Researcher: A methionine on a strand of CopZ, a copper chaperone from Eubacteriales, lies in the middle of the site this nanobody is modelled against.

The target sequence is: MVEAKNSVSMSTRVGGLSDEGGKKEIEHNLMQVDGVQDVQVSLDEKKVTVNFDQTVISNDYILRTLNSLGYSPYIEY

The starting nanobody is: QLQLVESGGGLVQAGGSMRLSCAASRNVNDDDLGWHRQAPGKQRELVAKIFGFVEIYADSVKGRFTISRDNTKNTVYLQMNSLKVEDTAVYYCAATLRRTRETYWGQGTQVTVSS

A model of the two together, with the target as the first chain:
Amino acid sequence: MVEAKNSVSMSTRVGGLSDEGGKKEIEHNLMQVDGVQDVQVSLDEKKVTVNFDQTVISNDYILRTLNSLGYSPYIEY
Amino acid sequence: QLQLVESGGGLVQAGGSMRLSCAASRNVNDDDLGWHRQAPGKQRELVAKIFGFVEIYADSVKGRFTISRDNTKNTVYLQMNSLKVEDTAVYYCAATLRRTRETYWGQGTQVTVSS
Repeated sequence: MVEAKNSVSMSTRVGGLSDEGGKKEIEHNLMQVDGVQDVQVSLDEKKVTVNFDQTVISNDYILRTLNSLGYSPYIEY
Repeated sequence: QLQLVESGGGLVQAGGSMRLSCAASRNVNDDDLGWHRQAPGKQRELVAKIFGFVEIYADSVKGRFTISRDNTKNTVYLQMNSLKVEDTAVYYCAATLRRTRETYWGQGTQVTVSS
């Protein structure tokens, strides 16, 4: 029996996203992460949206994964 | 010390819209800002959070609620559309300081959605 999950939707702009290759790379790598339920990438908005189970994976892990792939979501201070 | 003051709550019919505001007493541009809510008999839950370019929404409000901020006014907003009776709760503004990891809370504002 599947129990209800505490799912959240995280959306962020990223740098380095310019073409379909980057979109496919993000989709492929994030969809393999346990806890990730869906990934939407908008080339027009330079935006990644991830639905995930926050009891399984943290938003910080997802953000670090994007950064390590070259699509940084961080803001310089 | 940081103070947060919510405004904009009240009574609204189901299907309606409402916008909450939260003014911070000082600059919060580098901090995590968010909204939580607590319905009677329930635990306080995250509604939405914003930091940098990142927006996070509880699944129950995705597509209906939008968090935003105006850094020049030290204010965070929650635009609530397509409201449901289930959205009835006290809504709290929260800021988590990057440097100290302390979380500051507003006093809360009641949102009541009637059918």

How do they meet?

Modeller: Every structure and outcome here is a prediction, with no measured affinity behind it. Numbering is sequential along each chain, not an antibody scheme.

Binder E55 and Y57 in CDR2, with framework D59, form backbone hydrogen bonds to target S11, S9 and S7 respectively, like neighbouring strands in a sheet. Binder V54 rests against target M10, T12 and L63, and binder I56 against target V8, M10 and N59. Binder F51 meets target L63, while binder F53 lies on target R13 and I75.

Researcher: What do the binder substitutions D30Y, V54L, E55H and I56R do?

Modeller: Predicted binding is greatly reduced, and the nanobody cannot be placed reliably. Arginine brings a charge to where isoleucine covers nonpolar target V8 and M10, a plausible cause, though not an isolated one.

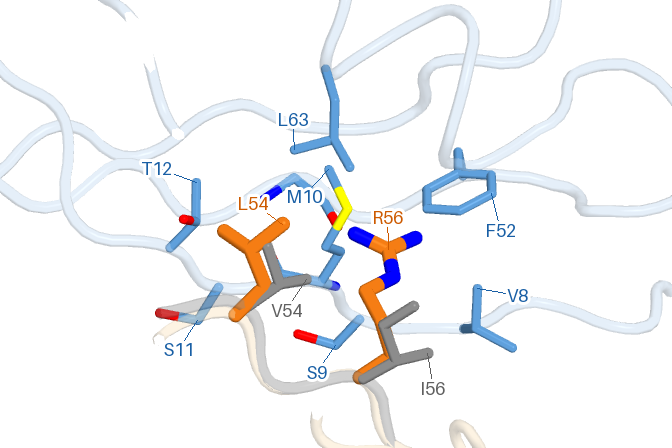
V54L and I56R overlaid on the earlier pose near target V8, M10 and L63, with old side chains gray, new ones orange and target residues blue. Dashes in these pictures mark polar contacts in a single prediction; the text counts only contacts that most of the models share.

Researcher: And F53R, I56S, Y57V and A58T?

Modeller: The calculation strongly disfavors them, leaving the arrangement uncertain. Arginine might repel target R13, and serine offers target V8 and M10 little hydrophobic surface.

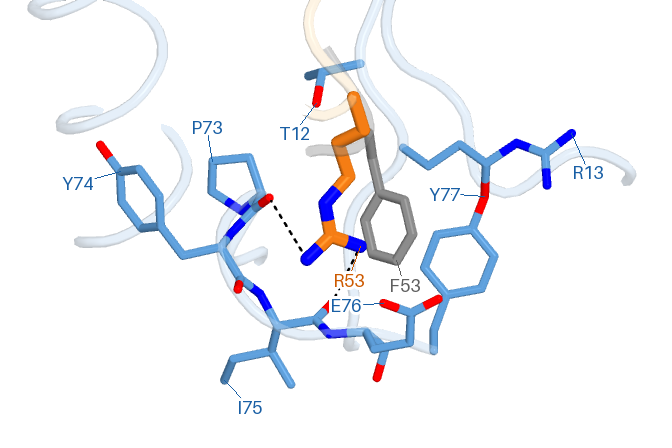
F53R near target R13 and I75.

Researcher: What about D30V, F53V, I56L and R98Q?

Modeller: Predicted binding is reduced. Leucine keeps isoleucine's partners, while binder V53 retains target R13 but trades I75 for Y74. Binder positions 30 and 98 make no lasting contact either way, so altered CDR2 packing may be responsible.

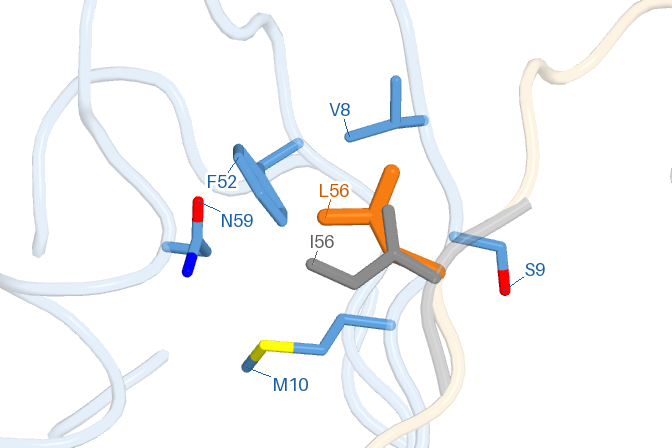
I56L beside target V8, M10 and N59.

Researcher: How does D30R with E55F fare?

Modeller: It is heavily disfavored by the calculation, with no dependable placement. The old contacts don't explain why: binder D30 has no steady partner, and E55 bonds through its backbone.

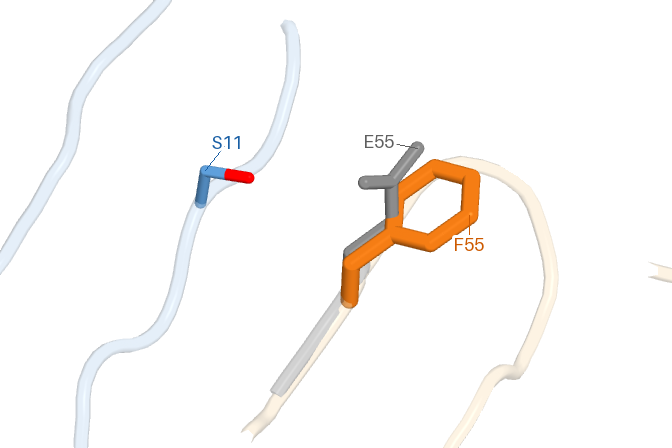
E55F beside target S11.

Researcher: Take F51Y, F53V, E55D and R98G.

Modeller: Predicted binding is sharply reduced, and no clear complex emerges. The rings that meet target L63, R13 and I75 change together, and aspartate generally suits strands poorly. Either could contribute.

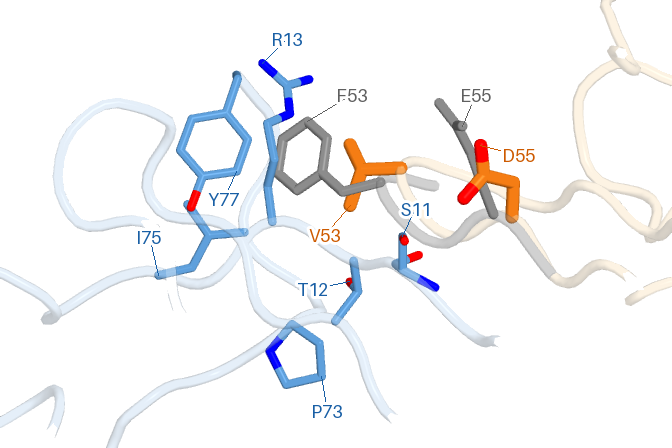
F53V and E55D near target S11, R13 and I75.

Researcher: What happens with D32S, F53D, I56V and R98P?

Modeller: This step is strongly disfavored, and its contacts are unresolved. Aspartate could in principle pair with target R13, but it seems a poor replacement for a ring against nonpolar I75.

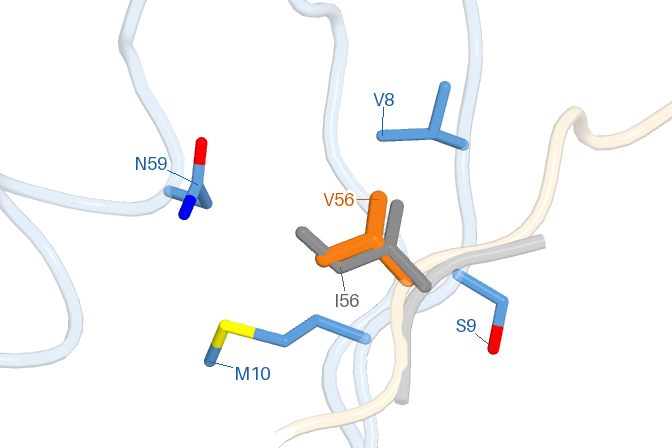
I56V near target V8, M10 and N59.

Researcher: And D30R with F51H?

Modeller: Predicted binding is reduced. Histidine is more polar than phenylalanine and may cover target L63 less well, but there is no trustworthy pose to check.

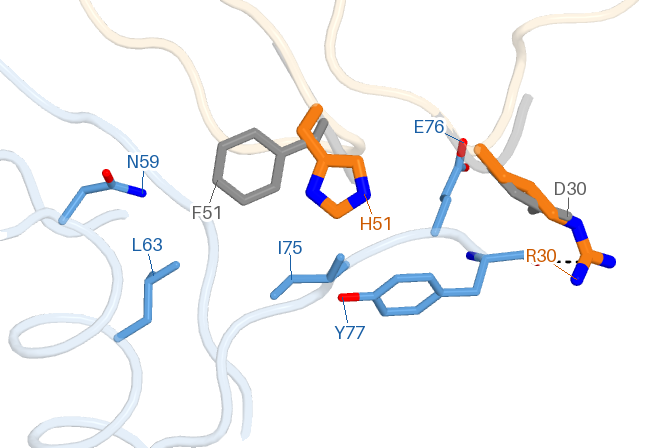
F51H and D30R with target N59, L63 and Y77.

Researcher: What of F53D and R98P by themselves?

Modeller: The calculation disfavors the pair and leaves the docking unclear. Losing the ring on target R13 and I75 may matter, or proline may distort CDR3.

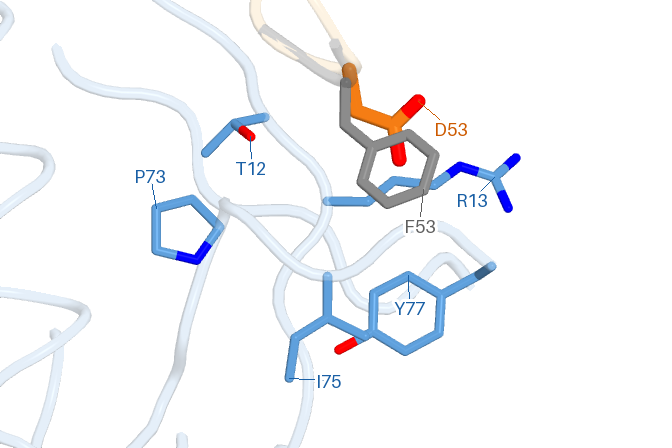
F53D near target R13 and I75.

Researcher: How about D30S, E55R, Y57L and R98G?

Modeller: They reduce predicted binding. The backbone bonds to target S11 and S9 survive the new side chains, and binder F53 adds contact with target E76, so the contacts leave the loss unexplained.

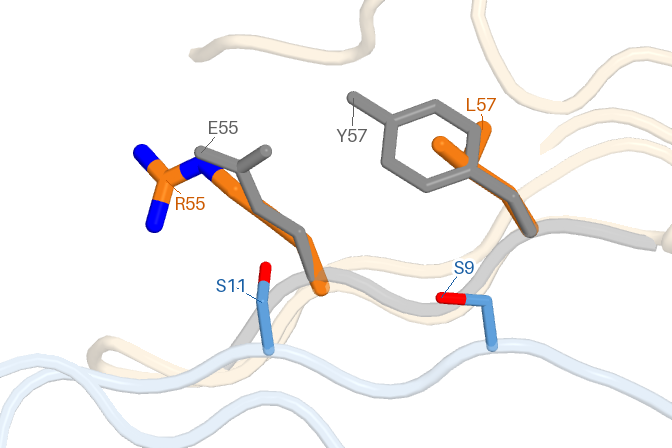
E55R and Y57L opposite target S11 and S9.

Researcher: What do F53I and V54L give?

Modeller: A large reduction in predicted binding, without a settled pose. Leucine reaches farther than valine and may fit poorly against target M10, T12 and L63, though the ring on target R13 and I75 also goes.

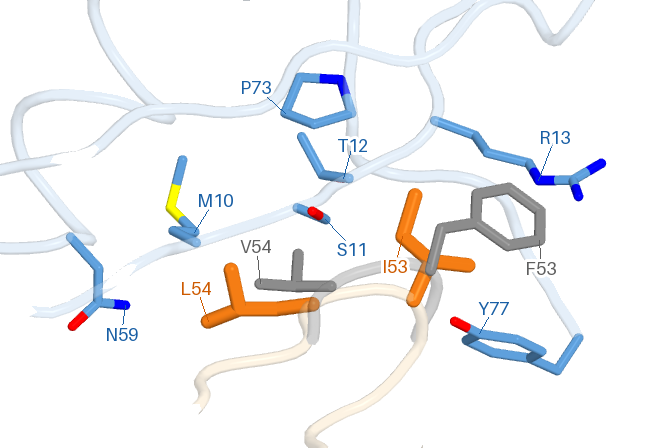
V54L and F53I near target M10, T12 and R13.

Researcher: And D30Q, G52V, V54Y and I56Q?

Modeller: These are strongly disfavored, and the new contacts cannot be read. Bulky tyrosine and polar glutamine replace the aliphatic side chains around target M10, probably spoiling their fit.

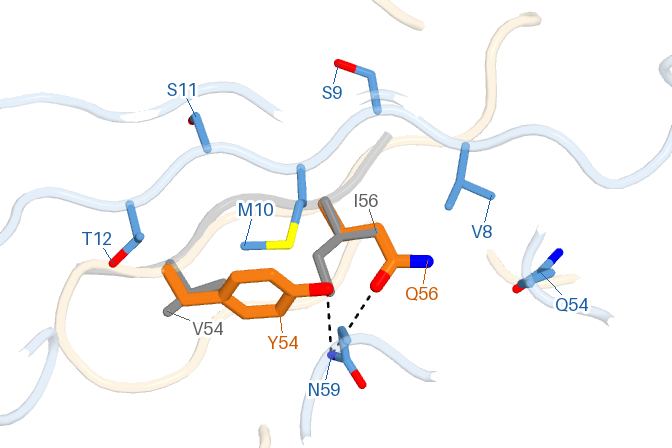
V54Y and I56Q near target V8, M10 and T12.

Researcher: What about F53G with Y57W?

Modeller: Predicted binding is improved, and this replaces the starting design as the baseline. Tryptophan keeps the backbone bond to target S9 and spreads its larger ring over target S9, S11 and T49. Glycine gives up phenylalanine's packing and only grazes the target.

Binder D59 gains a hydrogen bond to target N51, while binder K62 loses target S9 and N51, and binder V54 loses target T12. The new ring packing may outweigh these losses, or glycine may ease the CDR2 turn.

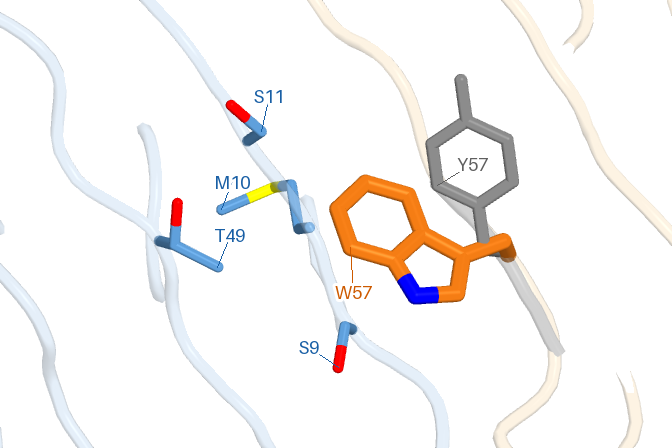
Y57W beside target S9, S11 and T49.

Researcher: From there, how do D32T, E55F, I56V and R101D fare?

Modeller: The calculation favors them, and all join the baseline. Binder F55 keeps the backbone bond to target S11, and valine still meets target V8, M10 and N59. Binder positions 32 and 101 remain without steady contact.

Target N59 now hydrogen-bonds with binder K49 and touches binder F51, while binder W57 reaches target M10. Perhaps the smaller valine lets the strands settle together. Both E55F and I56V also appear in disfavored steps, so context seems to matter.

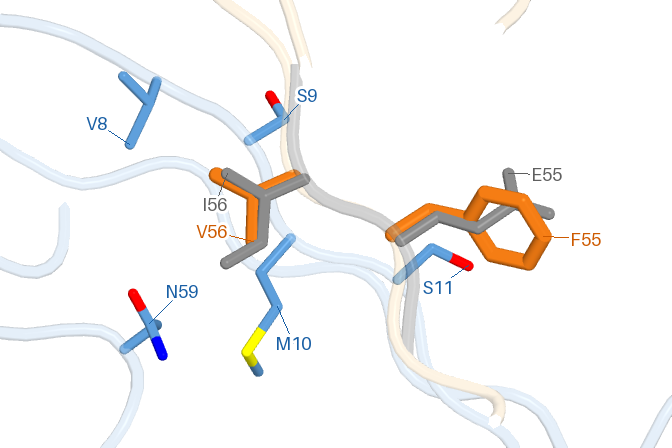
I56V and E55F along target V8, M10 and S11.

Researcher: And N29D, D30R, F51H and R98D?

Modeller: Predicted binding is improved, and all four carry forward. In CDR1, previously unengaged position 30 lays its arginine against target Y77, which binder D29 also brushes. Histidine exchanges phenylalanine's packing against target N59 and L63 for a hydrogen bond to that same tyrosine. Binder D98 has no steady partner.

Tyrosine offers both a flat ring and hydrogen-bonding groups, which may suit these partners. Yet D30R with F51H is disfavored in the starting design, so any benefit apparently depends on other substitutions.

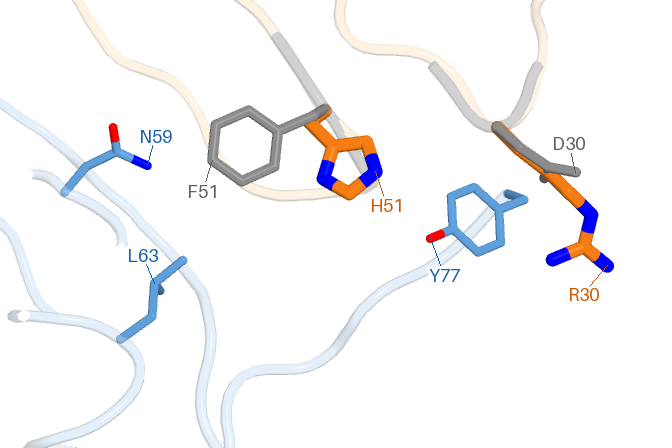
F51H and D30R with target N59, L63 and Y77.

Researcher: What do D29Q, G53Y, F55H and V56L do?

Modeller: They greatly reduce predicted binding. Glutamine bonds to the backbone of target Y77, the new tyrosine meets target R13 and Y74, and histidine preserves the strand pairing. Leucine, however, loses target M10. Added peripheral contacts may not make up for poorer central packing.

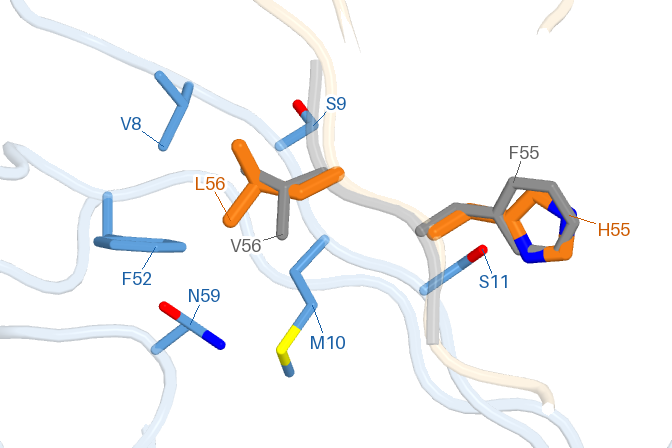
V56L and F55H near target V8, M10 and S11.

Researcher: Consider D29A, R30Y, F55N and W57Y.

Modeller: The calculation strongly disfavors this set, with no reliable geometry. Tyrosine probably cannot match tryptophan's coverage of target S9, M10, S11 and T49, and the arginine against target Y77 is also gone.

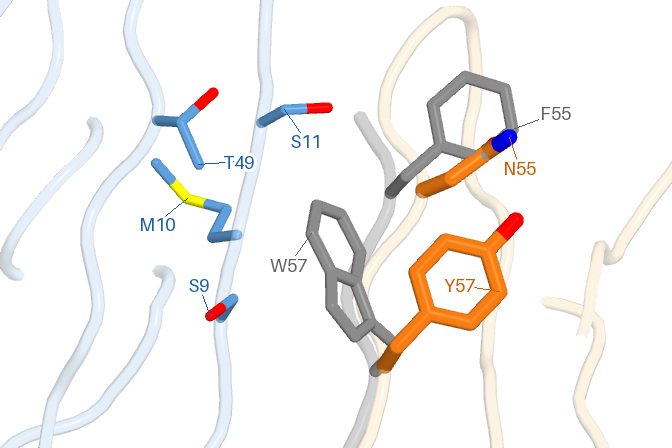
W57Y and F55N overlaid on the earlier pose near target S9, S11 and T49.

Researcher: How about D29Y, R30Y, G53A and A58K?

Modeller: Predicted binding is much reduced, which the contacts don't explain. Both tyrosines lie against target Y77, alanine meets target E76, lysine bonds to the backbone of target K5, and binder D59 gains target V8 and S9. More contact need not mean a better design.

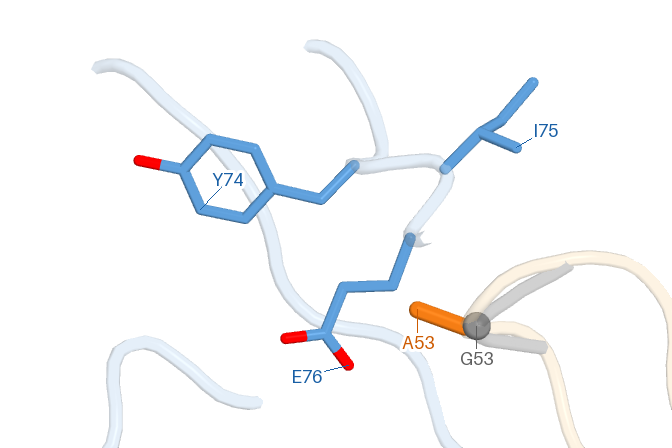
G53A near target Y74, I75 and E76.

Researcher: And R30K, G52Y, F55L and V56P?

Modeller: That step is heavily disfavored, and the placement is uncertain. Proline replaces the valine on target V8, M10 and N59, and its constrained backbone likely disrupts the paired strand.

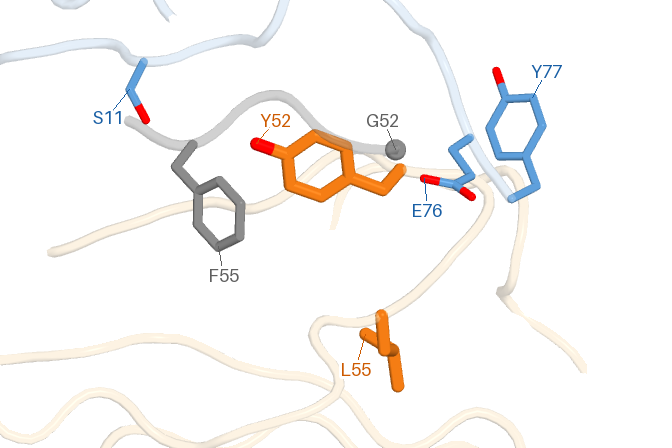
G52Y and F55L overlaid on the earlier pose near target S11, E76 and Y77.

Researcher: What about D29P, G52D, V54P and V56I?

Modeller: Predicted binding is sharply reduced, with no convincing complex. Proline may distort the segment on target M10 and L63, while aspartate could repel target E76, which the glycine skims.

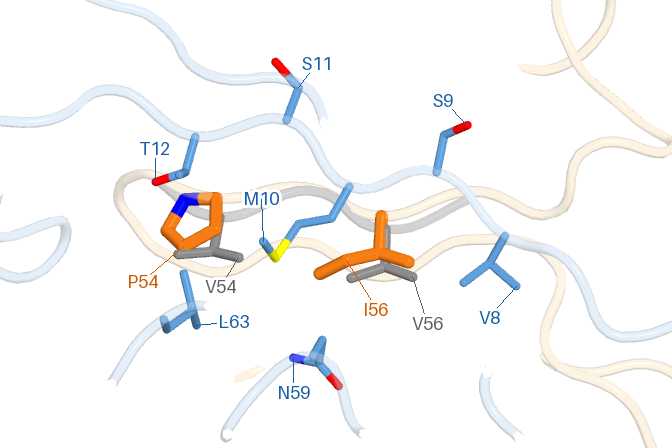
V56I and V54P near target V8, M10 and L63.

Researcher: Which design comes out best overall?

Modeller: The baseline carrying N29D, D30R, D32T, F51H, F53G, E55F, I56V, Y57W, R98D and R101D. Its predicted binding is greatly improved over the start, and its interface is modelled with confidence.

Its sequence is: QLQLVESGGGLVQAGGSMRLSCAASRNVDRDTLGWHRQAPGKQRELVAKIHGGVFVWADSVKGRFTISRDNTKNTVYLQMNSLKVEDTAVYYCAATLDRTDETYWGQGTQVTVSS

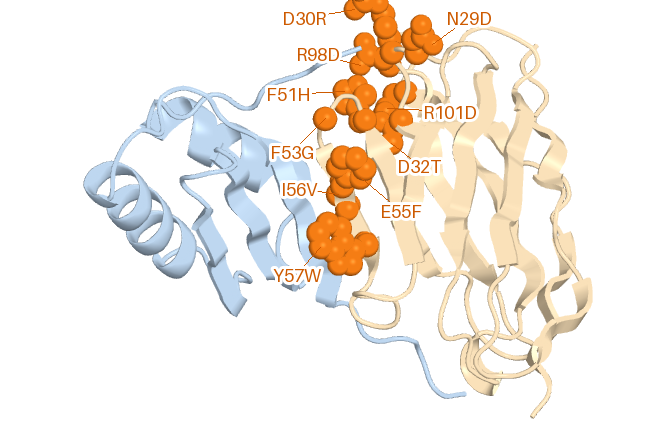
The whole final complex, with the target pale blue, the binder pale orange and side chains that differ from the start as orange spheres.

Researcher: So what does this target want from a binder?

Modeller: The predictions favor backbone pairing from binder positions 55, 57 and 59 to target S11, S9 and S7. Alongside it, they favor compact hydrophobic valines at binder 54 and 56, covering target V8, M10 and L63, and a broad tryptophan at binder 57, paired with glycine at 53. Around that core, binder R30 and H51 engage target Y77, binder K49 bonds to target N59, and binder D59 to target N51.

They disfavor combinations that put larger side chains at binder 54, polar ones at 56, proline at either, or anything tried in place of the glycine at 52. Because the substitutions come in groups, these preferences are inferences about residues working together.